# Side-chain swaps in a minibinder for a Streptomyces acyl carrier protein

Our target was an acyl carrier protein from an unclassified Streptomyces: MTPTNQLITRLLTDEFGVSADRLVPGATVRQLGLDSLSIAELALLLEEGTGINIENQLTEHSTLAELTTALTPMPQVSAAMG

We started from this 66-residue minibinder: PSKVEKKMARGEEIFDKLYRRFIEAGGGSEEIVKKFLRRFLLLFNAFMEELEKAKIEDELERLLNN

Backbone model:
């Protein structure tokens, strides 16, 4: 529902051909079928759309939920102590 | 086409996009140049990893088909 989630969904479906049904919060980019080159391209496209550089944070093990957190304008608050 | 050929074509597409975005961004400011270089290194490292995997896979298929 967030604009960040909408961007992630649009990029994965439109640029990488991932079925929208597979875009669940716990899915890793590896599970969605992205190879290392696609992951790097995704990081660049997300930075272009959000202004947030995640090239050092995005890995094949990153989940969609983690991507949303990393692309939130204040990502440190999402890691707040319980 | 072979897996290497597919990866080469994808790499060419991605690097062309990177270059064009660099040019469209103005291409001359220190900030834009630093972003381009960082992104190039990221993409190049990932591309070389995928190319090496594709070379191994193509070689295996060649051996299995002979």
């Amino acid at each position: 529902m967030t604009p960040t989630n909408q961007l992630i969904t649009r990029l994965l479906t439109d640029e990488f051909g991932v079925s929208a049904d597979r875009l669940v919060p716990g899915a890793t980019v590896r599970q969605l079928g992205l190879d290392s080159l696609s992951i790097a391209e995704l990081a660049l496209l997300l930075e272009e759309g959000t202004g947030i550089n995640i090239e050092n944070q995005l890995t094949e093990h990153s989940t969609l939920a983690e991507l949303t957190t990393a692309l939130t304008p204040m990502p440190q608050v999402s890691a707040a102590m319980g | 086409p072979s897996k290497v050929e597919k990866k080469m074509a994808r790499g060419e597409e991605i690097f062309d996009k990177l270059y064009r975005r660099f040019i469209e961004a103005g291409g001359g400011s220190e900030e834009i140049v630093k972003k381009f270089l960082r992104r190039f290194l990221l993409l190049f490292n990932a591309f070389m990893e995928e190319l090496e995997k594709a070379k191994i896979e193509d070689e295996l298929e060649r051996l299995l088909n002979n």

The site was a mostly helical stretch of the target, where nonpolar L37, A40 and L44 lay among acidic D35, E41, E47, E48 and E55. The binder's first helix offered I14 and the basic residues K7, R10, K17 and R21. Its second helix supplied L42, L43, A46 and F47 for packing, R38 and R39 for salt bridges, and E50 beside target S36.

Every structure and binding effect here was computed, and none was measured. Each candidate was built on the baseline, the best design up to that point, and compared with it.

## L18E + E50R

With L18E + E50R, computed binding fell sharply, and the binder could not be placed reliably on the target. Binder L18 had made no consistent target contact, whereas E50 had hydrogen-bonded to the side chain and backbone of target S36. Arginine may have broken that arrangement, or a charge at 18 may have disturbed the binder's fold. We could not separate the two.

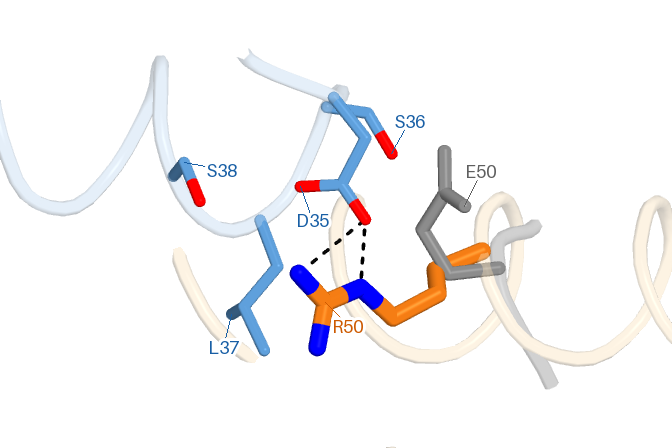
E50R is shown near target D35, S36, L37 and S38, with the old side chain gray, the new one orange and target residues blue. Here and below, any dashes link polar atoms that lie close in one sampled model; the text follows the consensus of the predictions, so the two can differ.

## L43E

L43E made a far poorer predicted binder, again without a dependable docked structure. The leucine, on the second helix, had rested against target A40 and L44. Glutamate probably pushed a charge into a nonpolar patch whose surroundings were already negative.

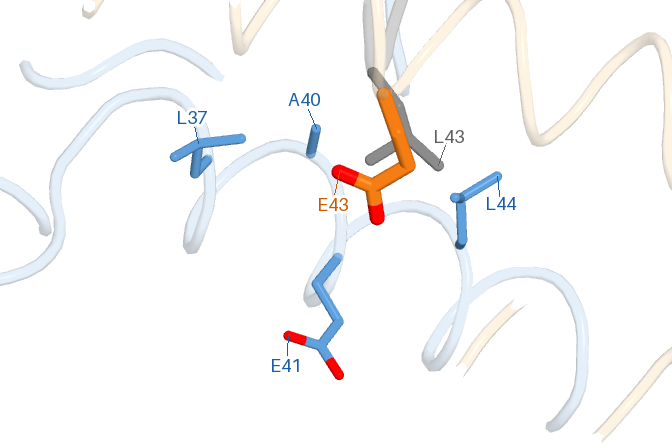
L43E is shown with target L37, A40, E41 and L44.

## R39L + E49N

Computed binding went down with R39L + E49N, both on the second helix. Leucine still touched target L44 but could not reproduce arginine's salt bridge to target E47, and binder L43 lost touch with that same L44. At 49, a glancing contact with target S36 faded. Either swap could have contributed.

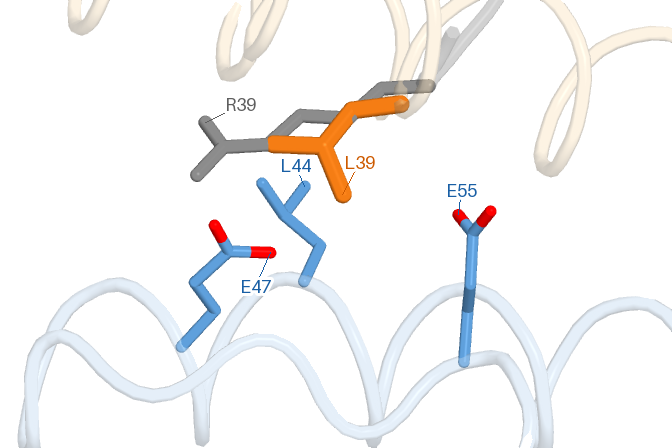
R39L appears beside target L44, E47 and E55.

## R39K

R39K gave a better predicted binder and became the baseline. Lysine stayed against target L44, though it too lacked the bridge to target E47. Meanwhile, target L37 gained a contact with binder L43 and lost one with binder R10. Keeping a positive charge plausibly suited this acidic surface, but the contacts did not reveal why lysine beat arginine.

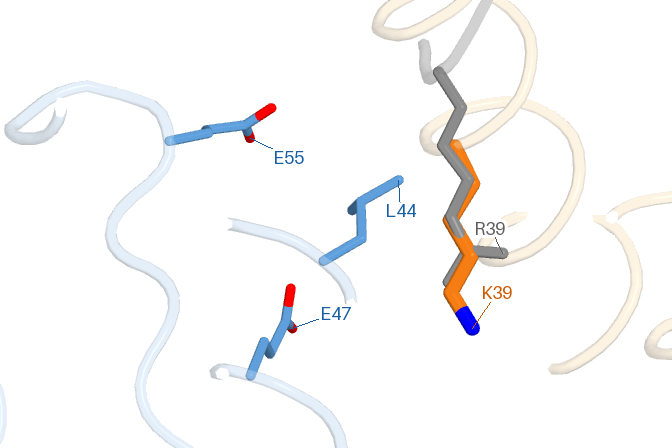
R39K appears beside target L44, E47 and E55.

## L42Y

L42Y left computed binding about level, so the baseline kept its leucine. On the second helix, the larger ring preserved the contacts with target A40, L44 and E55 and also reached target A43. Binder R10 switched its salt bridge from target E41 to D35. Covering more surface brought no evident advantage here.

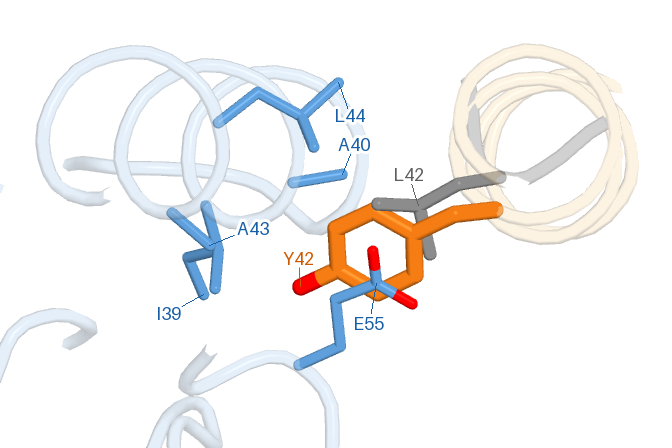
L42Y is drawn among target I39, A40, A43, L44 and E55.

## L42I

Computed binding also held steady with L42I, which was not retained. Isoleucine, branched closer to the backbone, still met target L44 and E55 but no longer reached A40. This position seemed to tolerate hydrophobic side chains of several shapes.

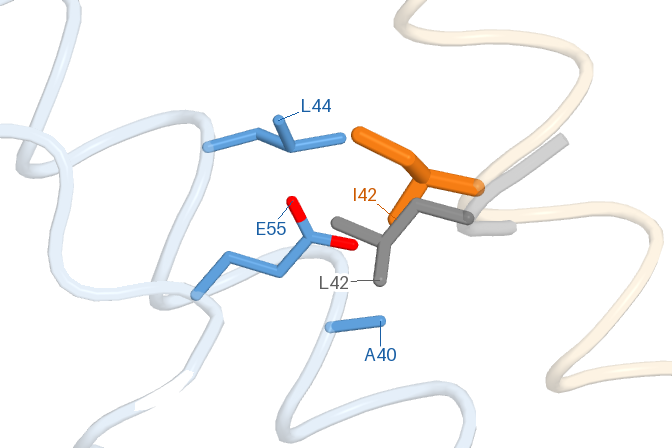
L42I is drawn with target A40, L44 and E55.

## G11F

With G11F, computed binding went up, and this candidate became the baseline, carrying K39 along. Glycine on the first helix had hardly reached target L37, while phenylalanine settled against it. The ring likely filled an empty space, and replacing glycine may also have steadied the helix. The gain came even though binder K17 lost its bridge to target E41 and binder L43 left target L37.

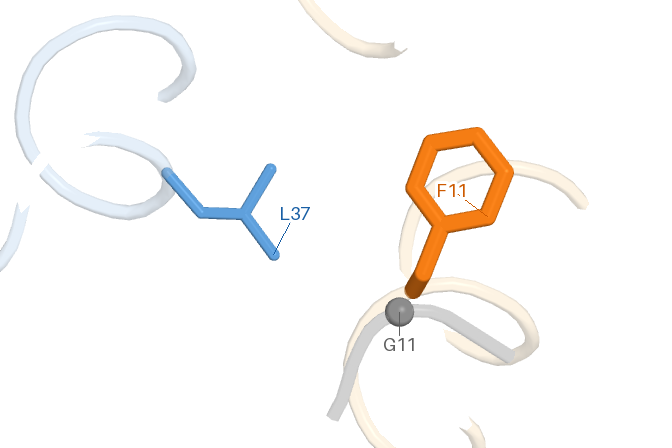
G11F is shown next to target L37.

## R38Y + L43Y

R38Y + L43Y was a much poorer predicted binder. Binder R38 traded its salt bridges with target E47 and E55 for a tyrosine hydrogen bond to target N56. Binder Y43 kept the leucine's contacts and hydrogen-bonded to the backbone of target A40. However, binder F11 came away from target L37, and binder L42 from target A40 and L44. Lost charge pairing, crowding by the new ring at 43, or both could have been responsible.

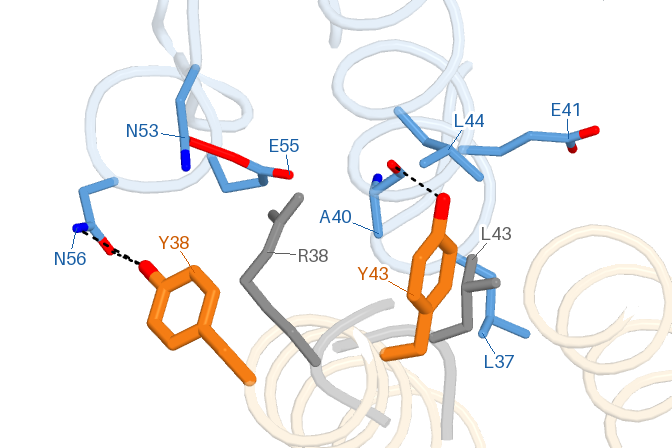
R38Y + L43Y is shown with target L37, A40, E41, L44, N53, E55 and N56.

## E50D

E50D made little difference to computed binding, and glutamate stayed. The shorter aspartate lost the hydrogen bond to the side chain of target S36, but bonded to the backbone of both S36 and L37. Either acid apparently served to accept backbone hydrogen bonds here, despite lying close to the like charge of target D35.

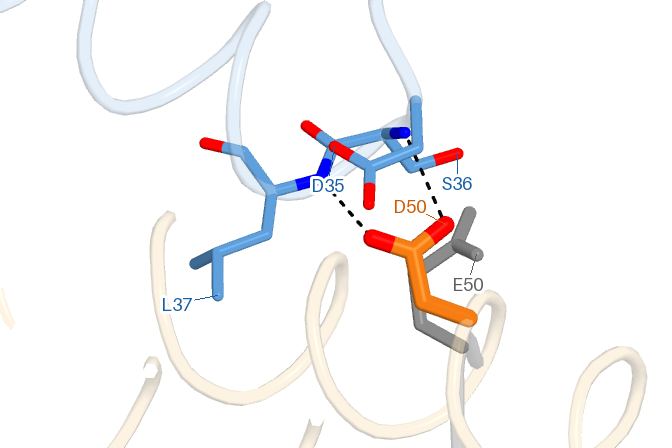
E50D is drawn beside target D35, S36 and L37.

## L43G

Computed binding dropped steeply with L43G. Leucine had covered target A40, E41 and L44, whereas glycine only grazed target L37 and A40. The binder's neighboring L42 and A46 lost packing too, and new salt bridges from its K17 and K39 did not compensate. Removing the side chain probably left a hollow in the middle of the interface and loosened the helix.

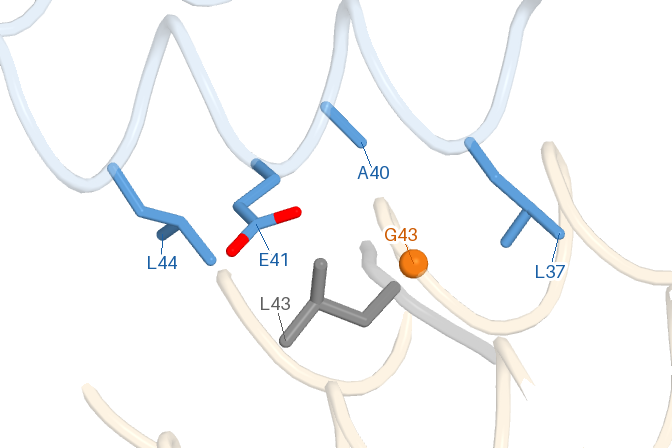
L43G is drawn with target L37, A40, E41 and L44.

## E50N

E50N produced a far poorer predicted binder. Asparagine removed the like-charge pairing with target D35 and even hydrogen-bonded to it. But the bonds to target S36 disappeared, including one that binder E49 made in the baseline. Since aspartate, of similar size, had been tolerated, the carboxylate's hold on the target backbone seemed to matter more than the nearby repulsion.

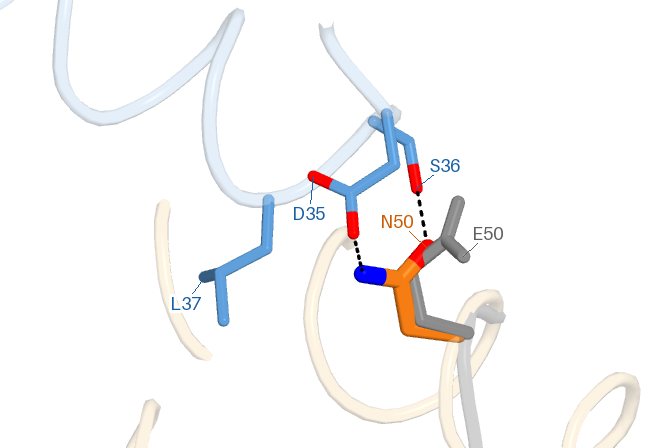
E50N is drawn beside target D35, S36 and L37.

## K7R + F11R

Together, K7R + F11R sent computed binding a long way down. On the first helix, K7's salt bridge to target D35 dwindled to a faint touch, as did F11's packing against target L37. Arginine was presumably a poor partner for that leucine, although the pair could not tell us which loss cost more. Extra positive charge was evidently not enough, even on an acidic target.

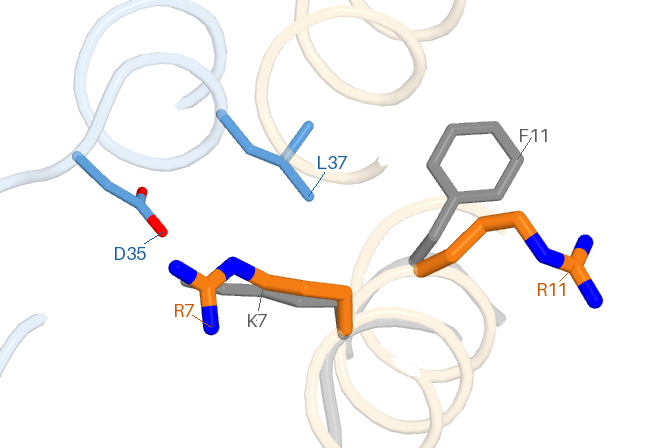
K7R + F11R is shown with target D35 and L37.

## K39A

K39A lowered computed binding. Alanine still touched target L44, and binder K17 regained its bridge to target E41, so the contacts offered no direct explanation. Lysine's longer-range attraction to the acidic surface may have mattered, which would also fit the decline in the candidate containing R39L.

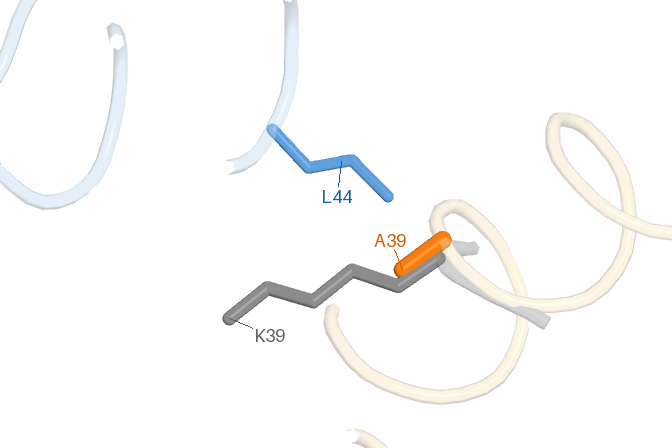
K39A appears next to target L44.

## R21M

The R21M candidate was a poorer predicted binder. Methionine on the first helix lay against target L44 and E48, but the arginine's salt bridge to E48 was gone. The interface also shifted: binder R38, L42 and L43 each lost a contact, while K17, L18 and K39 gained. Nonpolar packing seemed an inadequate substitute for a positive charge at 21.

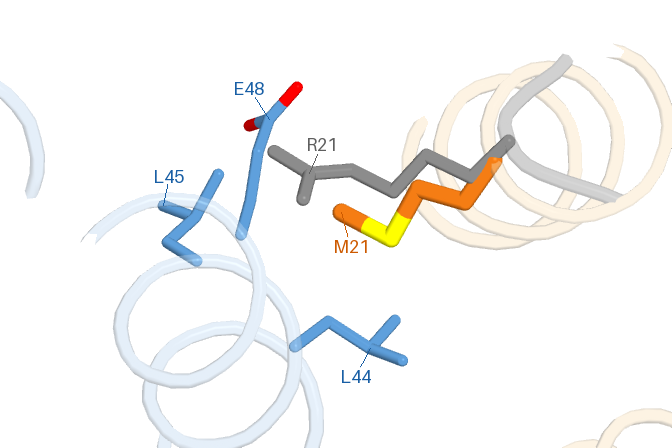
R21M is shown with target L44, L45 and E48, with the old binder laid onto the new pose.

## E49D

Computed binding was essentially unchanged by E49D, and the swap was dropped. Both acids hydrogen-bonded from the second helix to target S36, suggesting that the exact reach of this side chain mattered little.

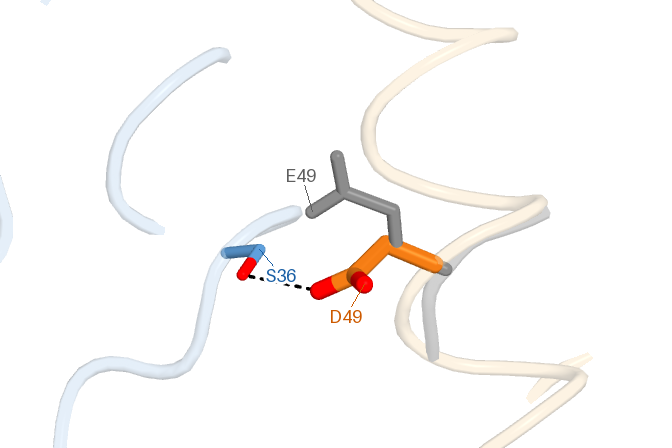
E49D appears next to target S36.

## R21K + L42Y

R21K + L42Y raised computed binding and became the baseline. Binder K21 kept the salt bridge to target E48 and also packed against it. Binder Y42 again added target A43 to the leucine's contacts, and binder E49 drew against target S36. L42Y alone had been neutral, but that was before F11 arrived, and R21K was never tried alone. The gain could therefore be assigned only to the pair.

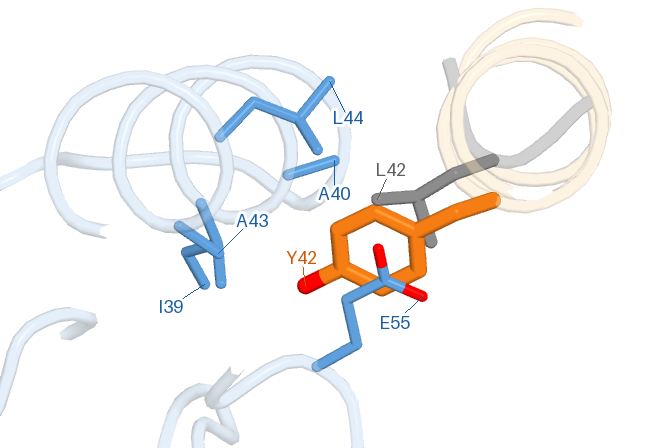
L42Y is drawn among target I39, A40, A43, L44 and E55.

## The resulting design

That candidate was the best overall. It carried G11F + R21K + R39K + L42Y, had a confidently modelled interface, and was a far better predicted binder than the starting design.

Its sequence was: PSKVEKKMARFEEIFDKLYRKFIEAGGGSEEIVKKFLRKFLYLFNAFMEELEKAKIEDELERLLNN

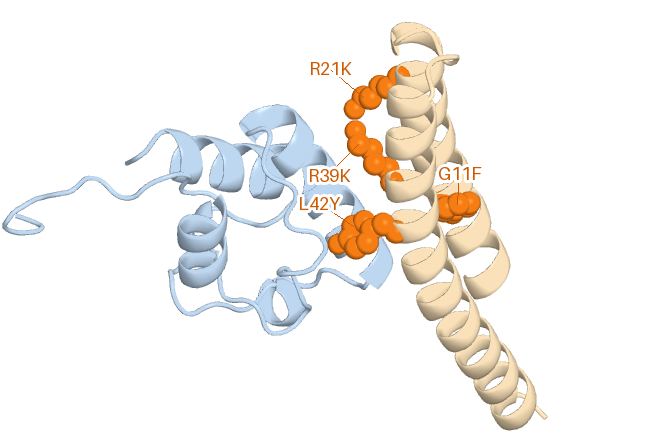
The whole final complex is shown with the target pale blue, the binder pale orange and the side chains that differ from the start as orange spheres.

## What this target wanted

The predictions favored a hydrophobic center over target L37, A40 and L44. Binder position 43 did best with leucine, and position 11 with phenylalanine, alongside the untested I14. Binder position 42 was more forgiving, accepting leucine, isoleucine or tyrosine.

Around that center, they favored well-placed positive charges: lysine at binder 39, and a basic residue at binder 21 facing target E48. Binder K7 and R10 paired with target D35, and binder R38 with target E47 and E55, though none was tested alone. Near target S36, the preference was for acids. Glutamate or aspartate at binder 50 held the target backbone, and either at binder 49 reached the serine.

The predictions argued against putting an acid or a gap at binder 43, removing the positive charge at 21 or 39, and neutralizing 50, however unfavorable its nearness to target D35 looked. Tyrosines at binder 38 and 43, and arginines at 7 and 11, were also combinations to avoid.